# Shaping an antibody Fv against a Bacillus minor capsid protein

Target, a Bacillus minor capsid protein (possibly one domain): MIKFKVKAEMKGADKKLSKYHQAAQPIFSSEVLKDSNYYAPQHTGNLIASSQRSSDFERGKLVWDTEYAQRLYYNPQYNFSKDKNPNARGLWFEAAKSSFSGRWKKTLEALKKRYI

Starting Fv: VH: QVQLVQSGAEVKKPGSSVKVSCKASGGTFYNYEIGWVRQAPGQGLEWVGSVILIYGIINYARKFQGRVTITADKSSNIAYMELTSLRFEDTAVYYCARFPSPFGTPPPPHGGDYKDVWGQGTTVTVSS VL: QSALTQPPSASGSPGQSVTISCTGTYNDIGDYSYVSWYQQHAGKVPKLMIFEDNIRPSGVPDRFSGSKSGNTASLTVSGLQAEDEADYYCSSQNLVKFVHVFGGGTKLTVL

The site is mostly helical. It spans target residues from Pro26 to Tyr38 and a stretch rich in positive charge from Phe100 to Tyr115, with additions such as Gln52, Phe57 and the loop residue Asn85.

HC and LC mark the binder's heavy and light chains, each numbered sequentially. Every verdict on binding rests on a prediction, and the structures too are computed rather than measured. Each round modifies the running best, and only favored variants carry forward.

## Round 1: HC H110F/LC V96F

Q: The starting design has no reliable pose, so the contacts of HC His110 and LC Val96 are unknown. What happens when both become phenylalanine?

A: The pair is disfavored by the calculation. The pose remains uncertain, leaving no contacts to explain why.

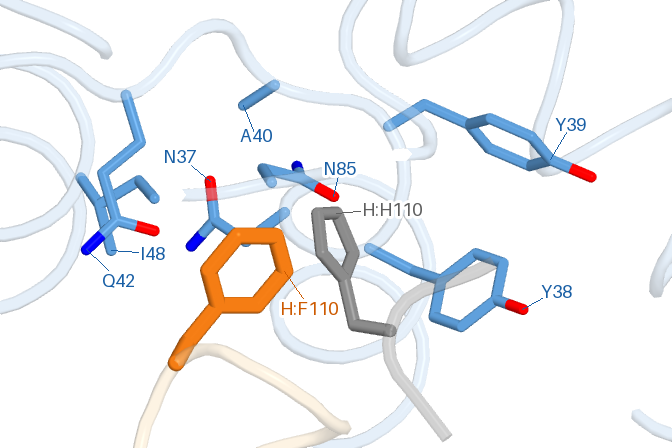
HC H110F, with the old binder laid onto the new pose, shows the old side chain in gray, the new in orange and target residues including Asn37, Tyr38 and Asn85 in blue. In every panel, a dashed line is a polar contact in that particular model; some don't hold up in repeat predictions, and the text doesn't count them.

## Round 2: HC E33D

Q: HC Glu33 in CDR-H1 likewise has no known partners. How does the shorter aspartate fare?

A: The calculation favors it, making it the running best. The Fv now has a defined pose, yet HC Asp33 makes no lasting target contact. The benefit may be indirect, perhaps through loop shape.

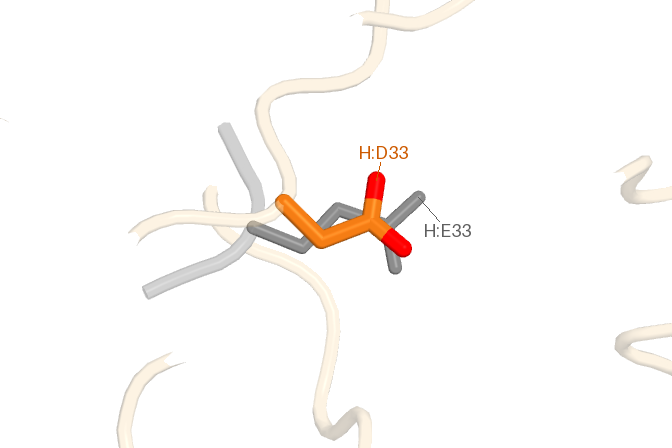
HC E33D has no target residue near enough to draw.

## Round 3: LC Y32R/V96E

Q: LC Tyr32 in CDR-L1 rests against target Glu109, Ala110 and Lys113. LC Val96 in CDR-L3 meets target Ala110, Lys113 and Arg114, with a backbone hydrogen bond to the last. What if both become charged?

A: This variant is strongly disfavored and cannot be placed reliably. Charged groups may be poor replacements for side chains lying against alanine and the hydrocarbon stems of longer residues.

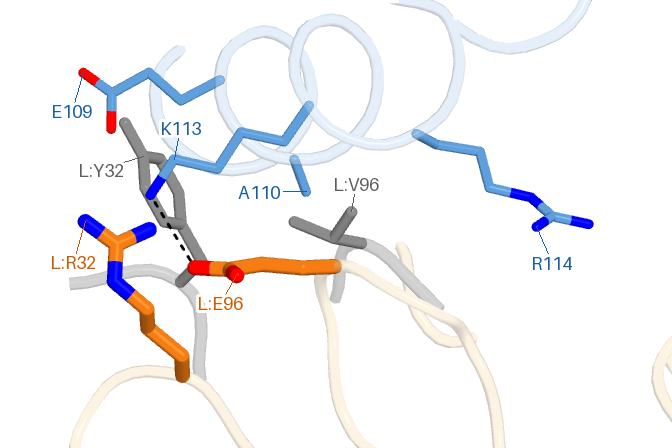
LC Y32R/V96E appears with target Glu109, Ala110, Lys113 and Arg114.

## Round 4: HC P108K/LC Y32E

Q: HC Pro108 in CDR-H3 lies against target Tyr38, and LC Tyr32 against target Glu109, Ala110 and Lys113. How do lysine and glutamate compare?

A: The calculation strongly disfavors them, and the pose becomes uncertain. Losing proline's ring contact or placing an acid beside target Glu109 could be responsible.

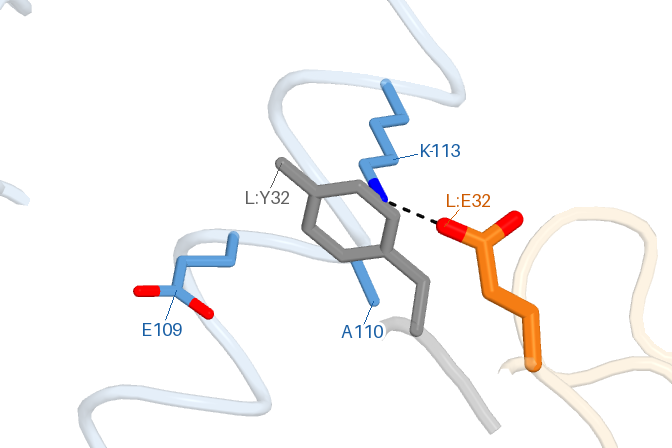
LC Y32E is shown with target Glu109, Ala110 and Lys113.

## Round 5: LC E52Y/D53E

Q: In CDR-L2, LC Glu52 forms a salt bridge with target Arg103, while LC Asp53 grazes target Lys106. What follows from tyrosine at the first and a longer acid at the second?

A: The pair is strongly disfavored, with no dependable pose. Removing the salt bridge is a plausible cause, although the second substitution may contribute.

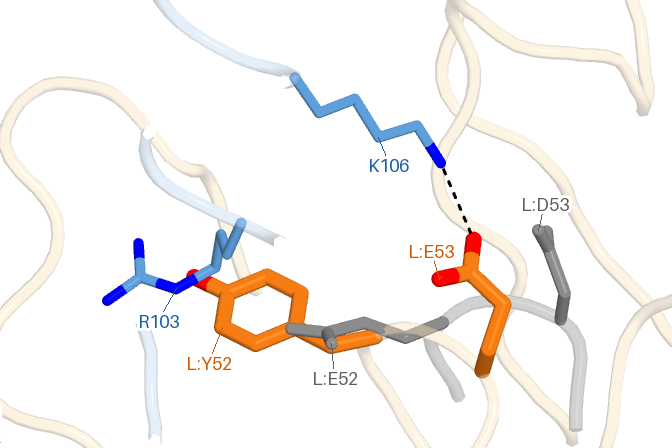
LC E52Y/D53E appears with target Arg103 and Lys106.

## Round 6: HC F103L/P108Y

Q: In CDR-H3, HC Phe103 contacts target Ile27, and HC Pro108 contacts target Tyr38. What if they become leucine and tyrosine?

A: The calculation disfavors the change and settles on no clear pose. Leucine may cover less nonpolar surface, or the loop may need proline's stiffness.

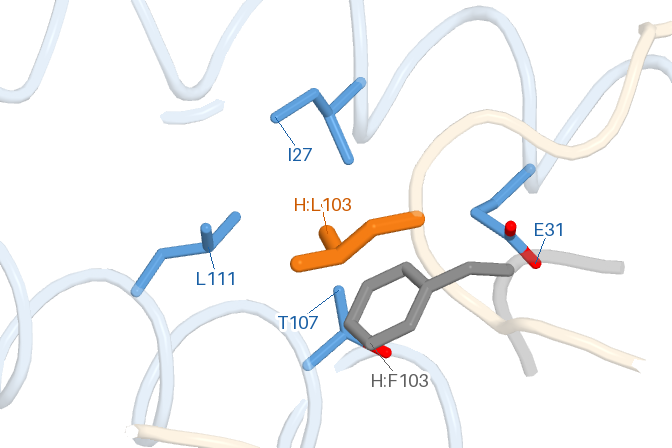
HC F103L is drawn with target Ile27, Glu31, Thr107 and Leu111.

## Round 7: HC N31D/Y55I

Q: HC Asn31 in CDR-H1 has no steady partner. HC Tyr55 in CDR-H2 touches target Ile27 and Ser30 and hydrogen-bonds to the Ile27 backbone. How do aspartate and isoleucine fare?

A: They are strongly disfavored, and no trustworthy pose emerges. Isoleucine's side chain cannot form hydrogen bonds, which may matter here.

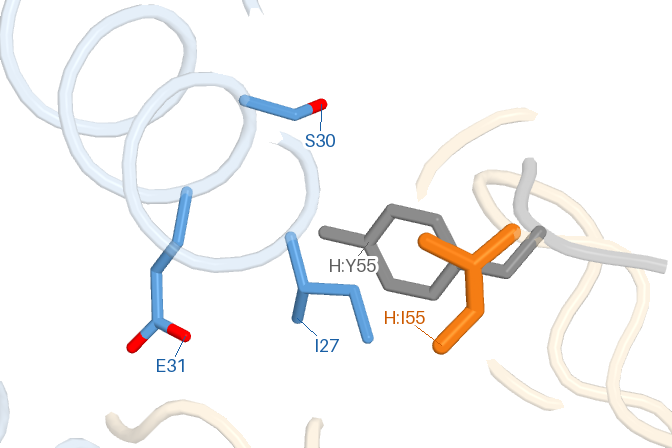
HC Y55I, laid onto the earlier design's pose, appears with target Ile27, Ser30 and Glu31.

## Round 8: HC I54G/LC L95F

Q: HC Ile54 in CDR-H2 brushes target Ser30, and LC Leu95 in CDR-L3 leans on target Lys106. What comes of removing one side chain and enlarging the other?

A: The result is strongly disfavored, its placement uncertain. Glycine might loosen CDR-H2, or phenylalanine might crowd the target helix.

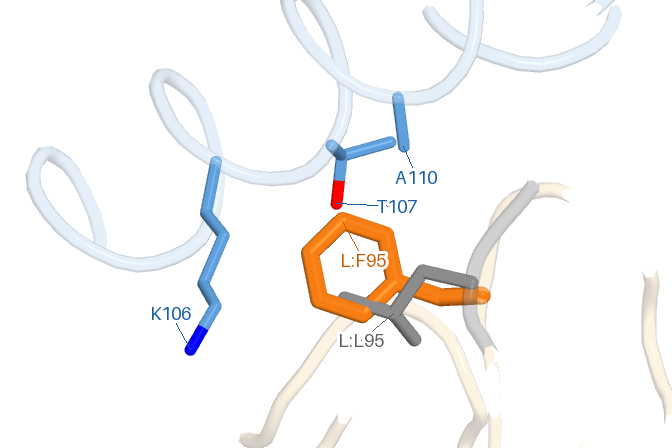
LC L95F, laid onto the earlier design's pose, appears with target Lys106, Thr107 and Ala110.

## Round 9: LC D31E/V96L

Q: LC Asp31 in CDR-L1 just reaches target Lys106, while LC Val96 sits against target Ala110, Lys113 and Arg114. What does adding one carbon to each do?

A: The calculation disfavors it, and the pose is no longer clear. Both substitutions preserve chemical character, so size or shape is the likelier problem.

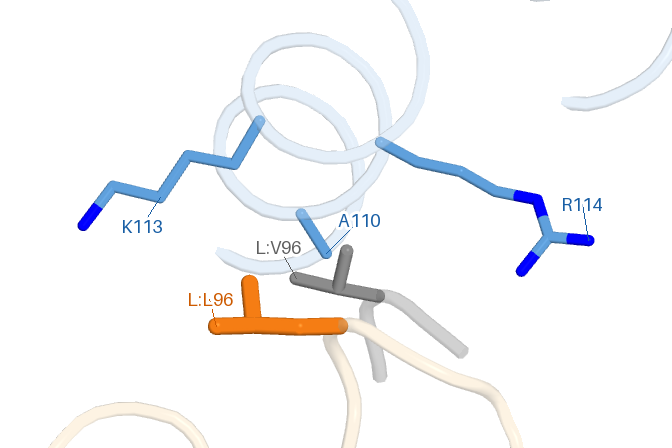
LC V96L is shown with target Ala110, Lys113 and Arg114.

## Round 10: HC P109E/LC Y34A

Q: HC Pro109 in CDR-H3 contacts target Ser99 and Phe100, and LC Tyr34 in CDR-L1 lies along target Lys106. How do glutamate and alanine compare?

A: Together they are strongly disfavored, with no reliable pose. Each removes a ring that touched the target, so lost packing is a reasonable guess.

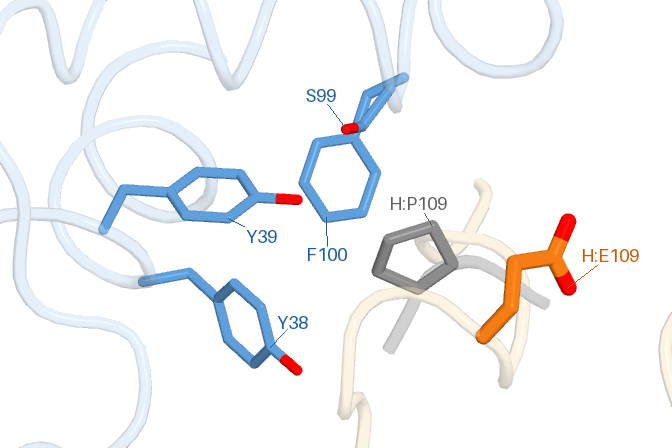
HC P109E, laid onto the earlier design's pose, appears with target Tyr38, Tyr39, Ser99 and Phe100.

## Round 11: HC F29I/LC Y32T

Q: HC Phe29 in CDR-H1 has no steady target contact, whereas LC Tyr32 meets target Glu109, Ala110 and Lys113. What if both become smaller, branched residues?

A: The pair is favored and becomes the running best. LC Thr32 keeps the same partners, HC Ile29 gains none, and HC Tyr55 loses its hydrogen bond to the target Ile27 backbone. These contacts do not explain the gain.

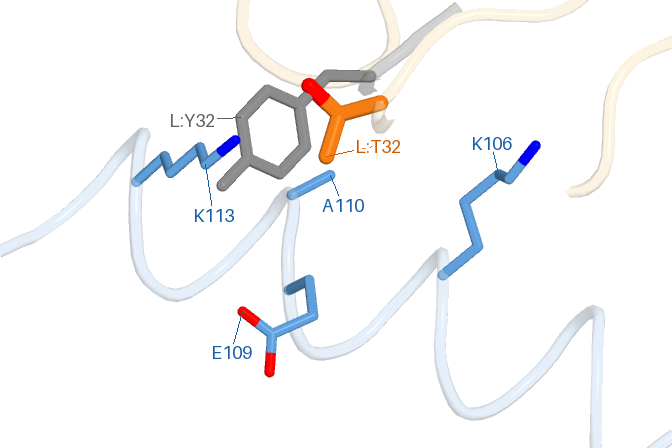
LC Y32T is drawn with target Lys106, Glu109, Ala110 and Lys113.

## Round 12: HC T105V/LC T32Y

Q: HC Thr105 in CDR-H3 grazes target Lys34, and LC Thr32 touches target Glu109, Ala110 and Lys113. What happens with valine at the first and tyrosine back at the second?

A: The calculation strongly disfavors this and yields no clear pose. Tyrosine was compatible with a pose earlier, so suspicion falls on valine, which has threonine's shape without its hydroxyl.

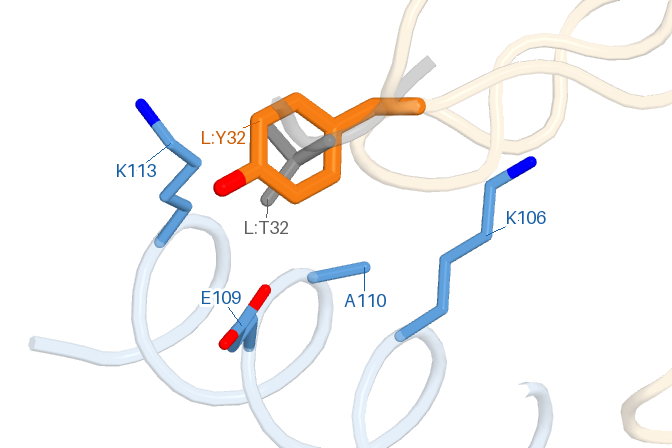
LC T32Y appears with target Lys106, Glu109, Ala110 and Lys113.

## Round 13: HC P102R/LC Q93Y

Q: HC Pro102 in CDR-H3 rests on target Arg103, while LC Gln93 in CDR-L3 has no steady partner. How do arginine and tyrosine fare?

A: They are disfavored. HC Arg102 forms salt bridges with target Glu31 and Asp35, and LC Tyr93 finds no lasting contact. The pose shifts: gains include HC Ile54 against target Phe57, but HC Pro109 leaves target Phe100 and LC Thr32 leaves target Glu109 and Ala110. The new bridges apparently do not repay the rearrangement.

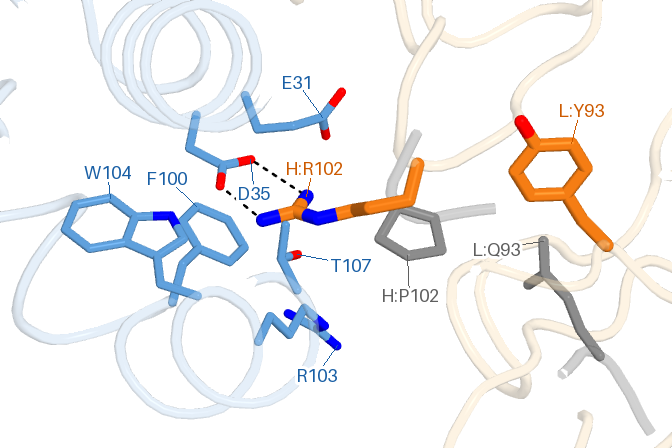
HC P102R/LC Q93Y is shown with target residues including Glu31, Asp35 and Arg103.

## Round 14: HC D33E/LC K97D

Q: HC Asp33 has no steady target contact, and LC Lys97 in CDR-L3 brushes target Arg114. What if the first reverts to glutamate and the second reverses charge?

A: The variant is strongly disfavored and loses its defined pose. An acid near arginine looks attractive, but undoing round 2 may outweigh any benefit.

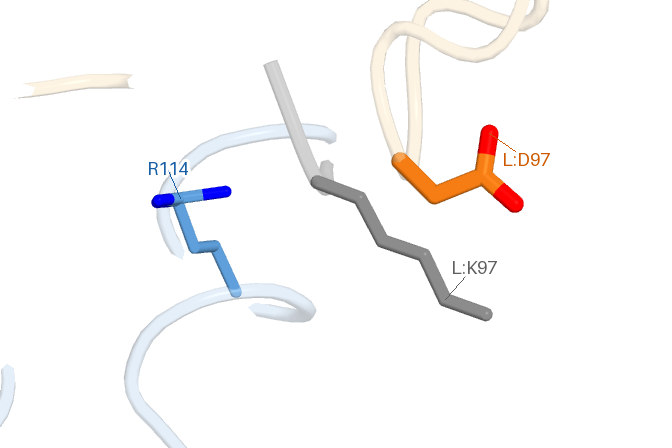
LC K97D is drawn with target Arg114.

## Round 15: HC N31D/LC T32Y

Q: HC Asn31 now lightly touches target Lys34, and LC Thr32 meets target Glu109, Ala110 and Lys113. What do aspartate and tyrosine do together?

A: The calculation favors them, giving a new running best. HC Asp31 forms a salt bridge with target Lys34, and LC Tyr32 keeps threonine's partners. HC Thr105 gains a hydrogen bond to target Lys34 and HC Pro106 meets target Glu31, while LC Asp53 loses a salt bridge with target Lys106.

The new charge pair may help. Both substitutions appeared in disfavored pairs, which suggests, without proving, that HC Y55I and HC T105V caused those setbacks.

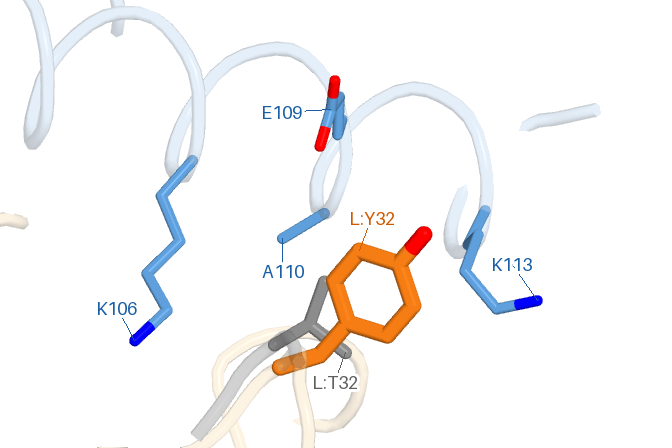
LC T32Y is shown with target Lys106, Glu109, Ala110 and Lys113.

## Round 16: HC P102M/LC V99T

Q: HC Pro102 now only skims target Glu31, Arg103 and Thr107, and LC Val99 in CDR-L3 has no steady partner. How do methionine and threonine compare?

A: This pair is favored and carries forward, though neither new residue holds a target contact. The pose shifts, bringing HC Phe103 against target Glu31 and Thr107, and HC Tyr55 against target Ser30. The contacts gained in round 15 disappear. Replacing proline may let CDR-H3 settle differently, but its effect is not isolated, and the pair with arginine here was disfavored.

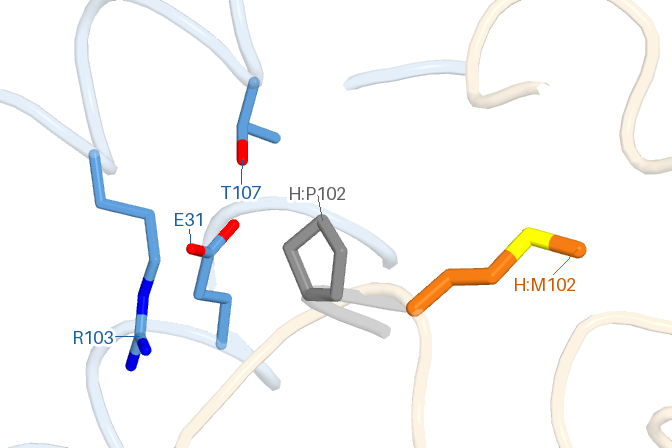
HC P102M appears with target Glu31, Arg103 and Thr107.

## Round 17: HC Y55N/LC Y32S

Q: HC Tyr55 touches target Ile27 and Ser30, hydrogen-bonding to the latter. LC Tyr32 covers target Lys106, Glu109, Ala110 and Lys113. What if both become small and polar?

A: The calculation favors the pair, which becomes the running best. HC Asn55 keeps the Ile27 contact and Ser30 bond and adds a hydrogen bond to the target Pro26 backbone. LC Ser32 hydrogen-bonds to target Lys113. HC Ile54 settles against target Ser30 and Lys34, and HC Phe103 gains a backbone hydrogen bond to that lysine, while LC Asp31 loses one to target Lys106. Smaller polar side chains may allow a closer approach.

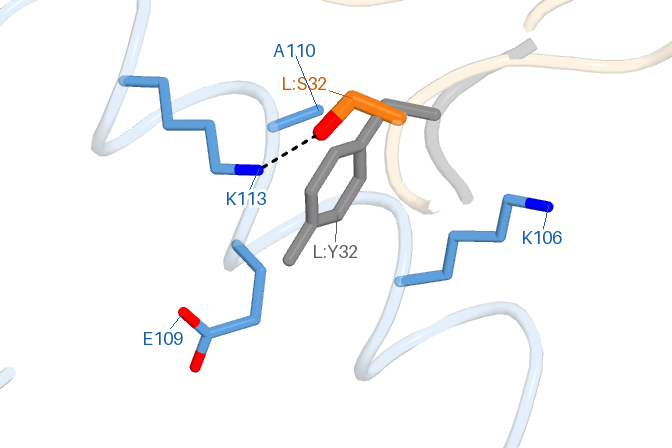
LC Y32S is drawn with target Lys106, Glu109, Ala110 and Lys113.

## The resulting design

The round 17 design is the overall best, strongly favored over the start and with a confidently predicted interface. It carries HC F29I/N31D/E33D/Y55N/P102M and LC Y32S/V99T.

Final Fv: VH: QVQLVQSGAEVKKPGSSVKVSCKASGGTIYDYDIGWVRQAPGQGLEWVGSVILINGIINYARKFQGRVTITADKSSNIAYMELTSLRFEDTAVYYCARFPSMFGTPPPPHGGDYKDVWGQGTTVTVSS VL: QSALTQPPSASGSPGQSVTISCTGTYNDIGDSSYVSWYQQHAGKVPKLMIFEDNIRPSGVPDRFSGSKSGNTASLTVSGLQAEDEADYYCSSQNLVKFTHVFGGGTKLTVL

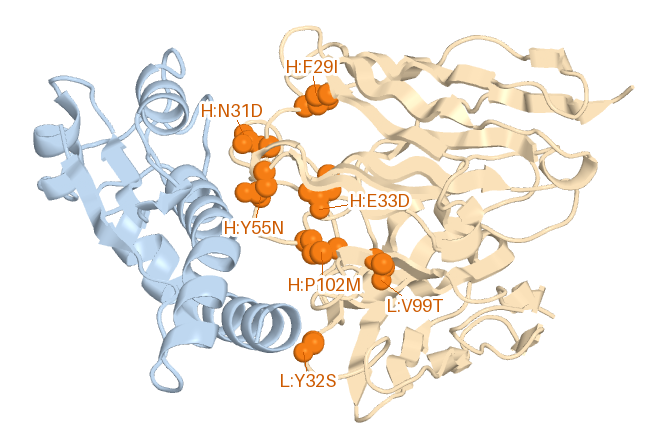
The whole final complex shows the target in pale blue, the binder in pale orange and side chains that differ from the start as orange spheres.

## What this target wants

Along the target's basic helix, the predictions favor acids beside close packing. LC Glu52 and Asp53 pair with target Arg103 and Lys106, while LC Tyr34, Leu95, Val96 and Phe98 lay aromatic or aliphatic surface along the stretch from target Arg103 to Arg114. At LC position 32, every favored design has a neutral, hydroxyl-bearing residue.

Between target Pro26 and Tyr38, the predictions favor nonpolar HC Ile54 and Phe103, hydrogen-bonding side chains at HC 55 and 105, and HC Pro108 against target Tyr38. In the final model, HC Thr105 bonds to target Asp35 and Arg103, and HC Asp31 lies against target Lys34. Away from the contacts, aspartate is favored over glutamate at HC 33, the only substitution tested alone.

The predictions argue against charge at LC 32, larger residues at LC 95 or 96, and removing the LC 52 acid, the LC 34 ring, the HC 54 side chain or the prolines at HC 108 and 109. Each warning comes from paired substitutions, so the blame for any single position remains uncertain.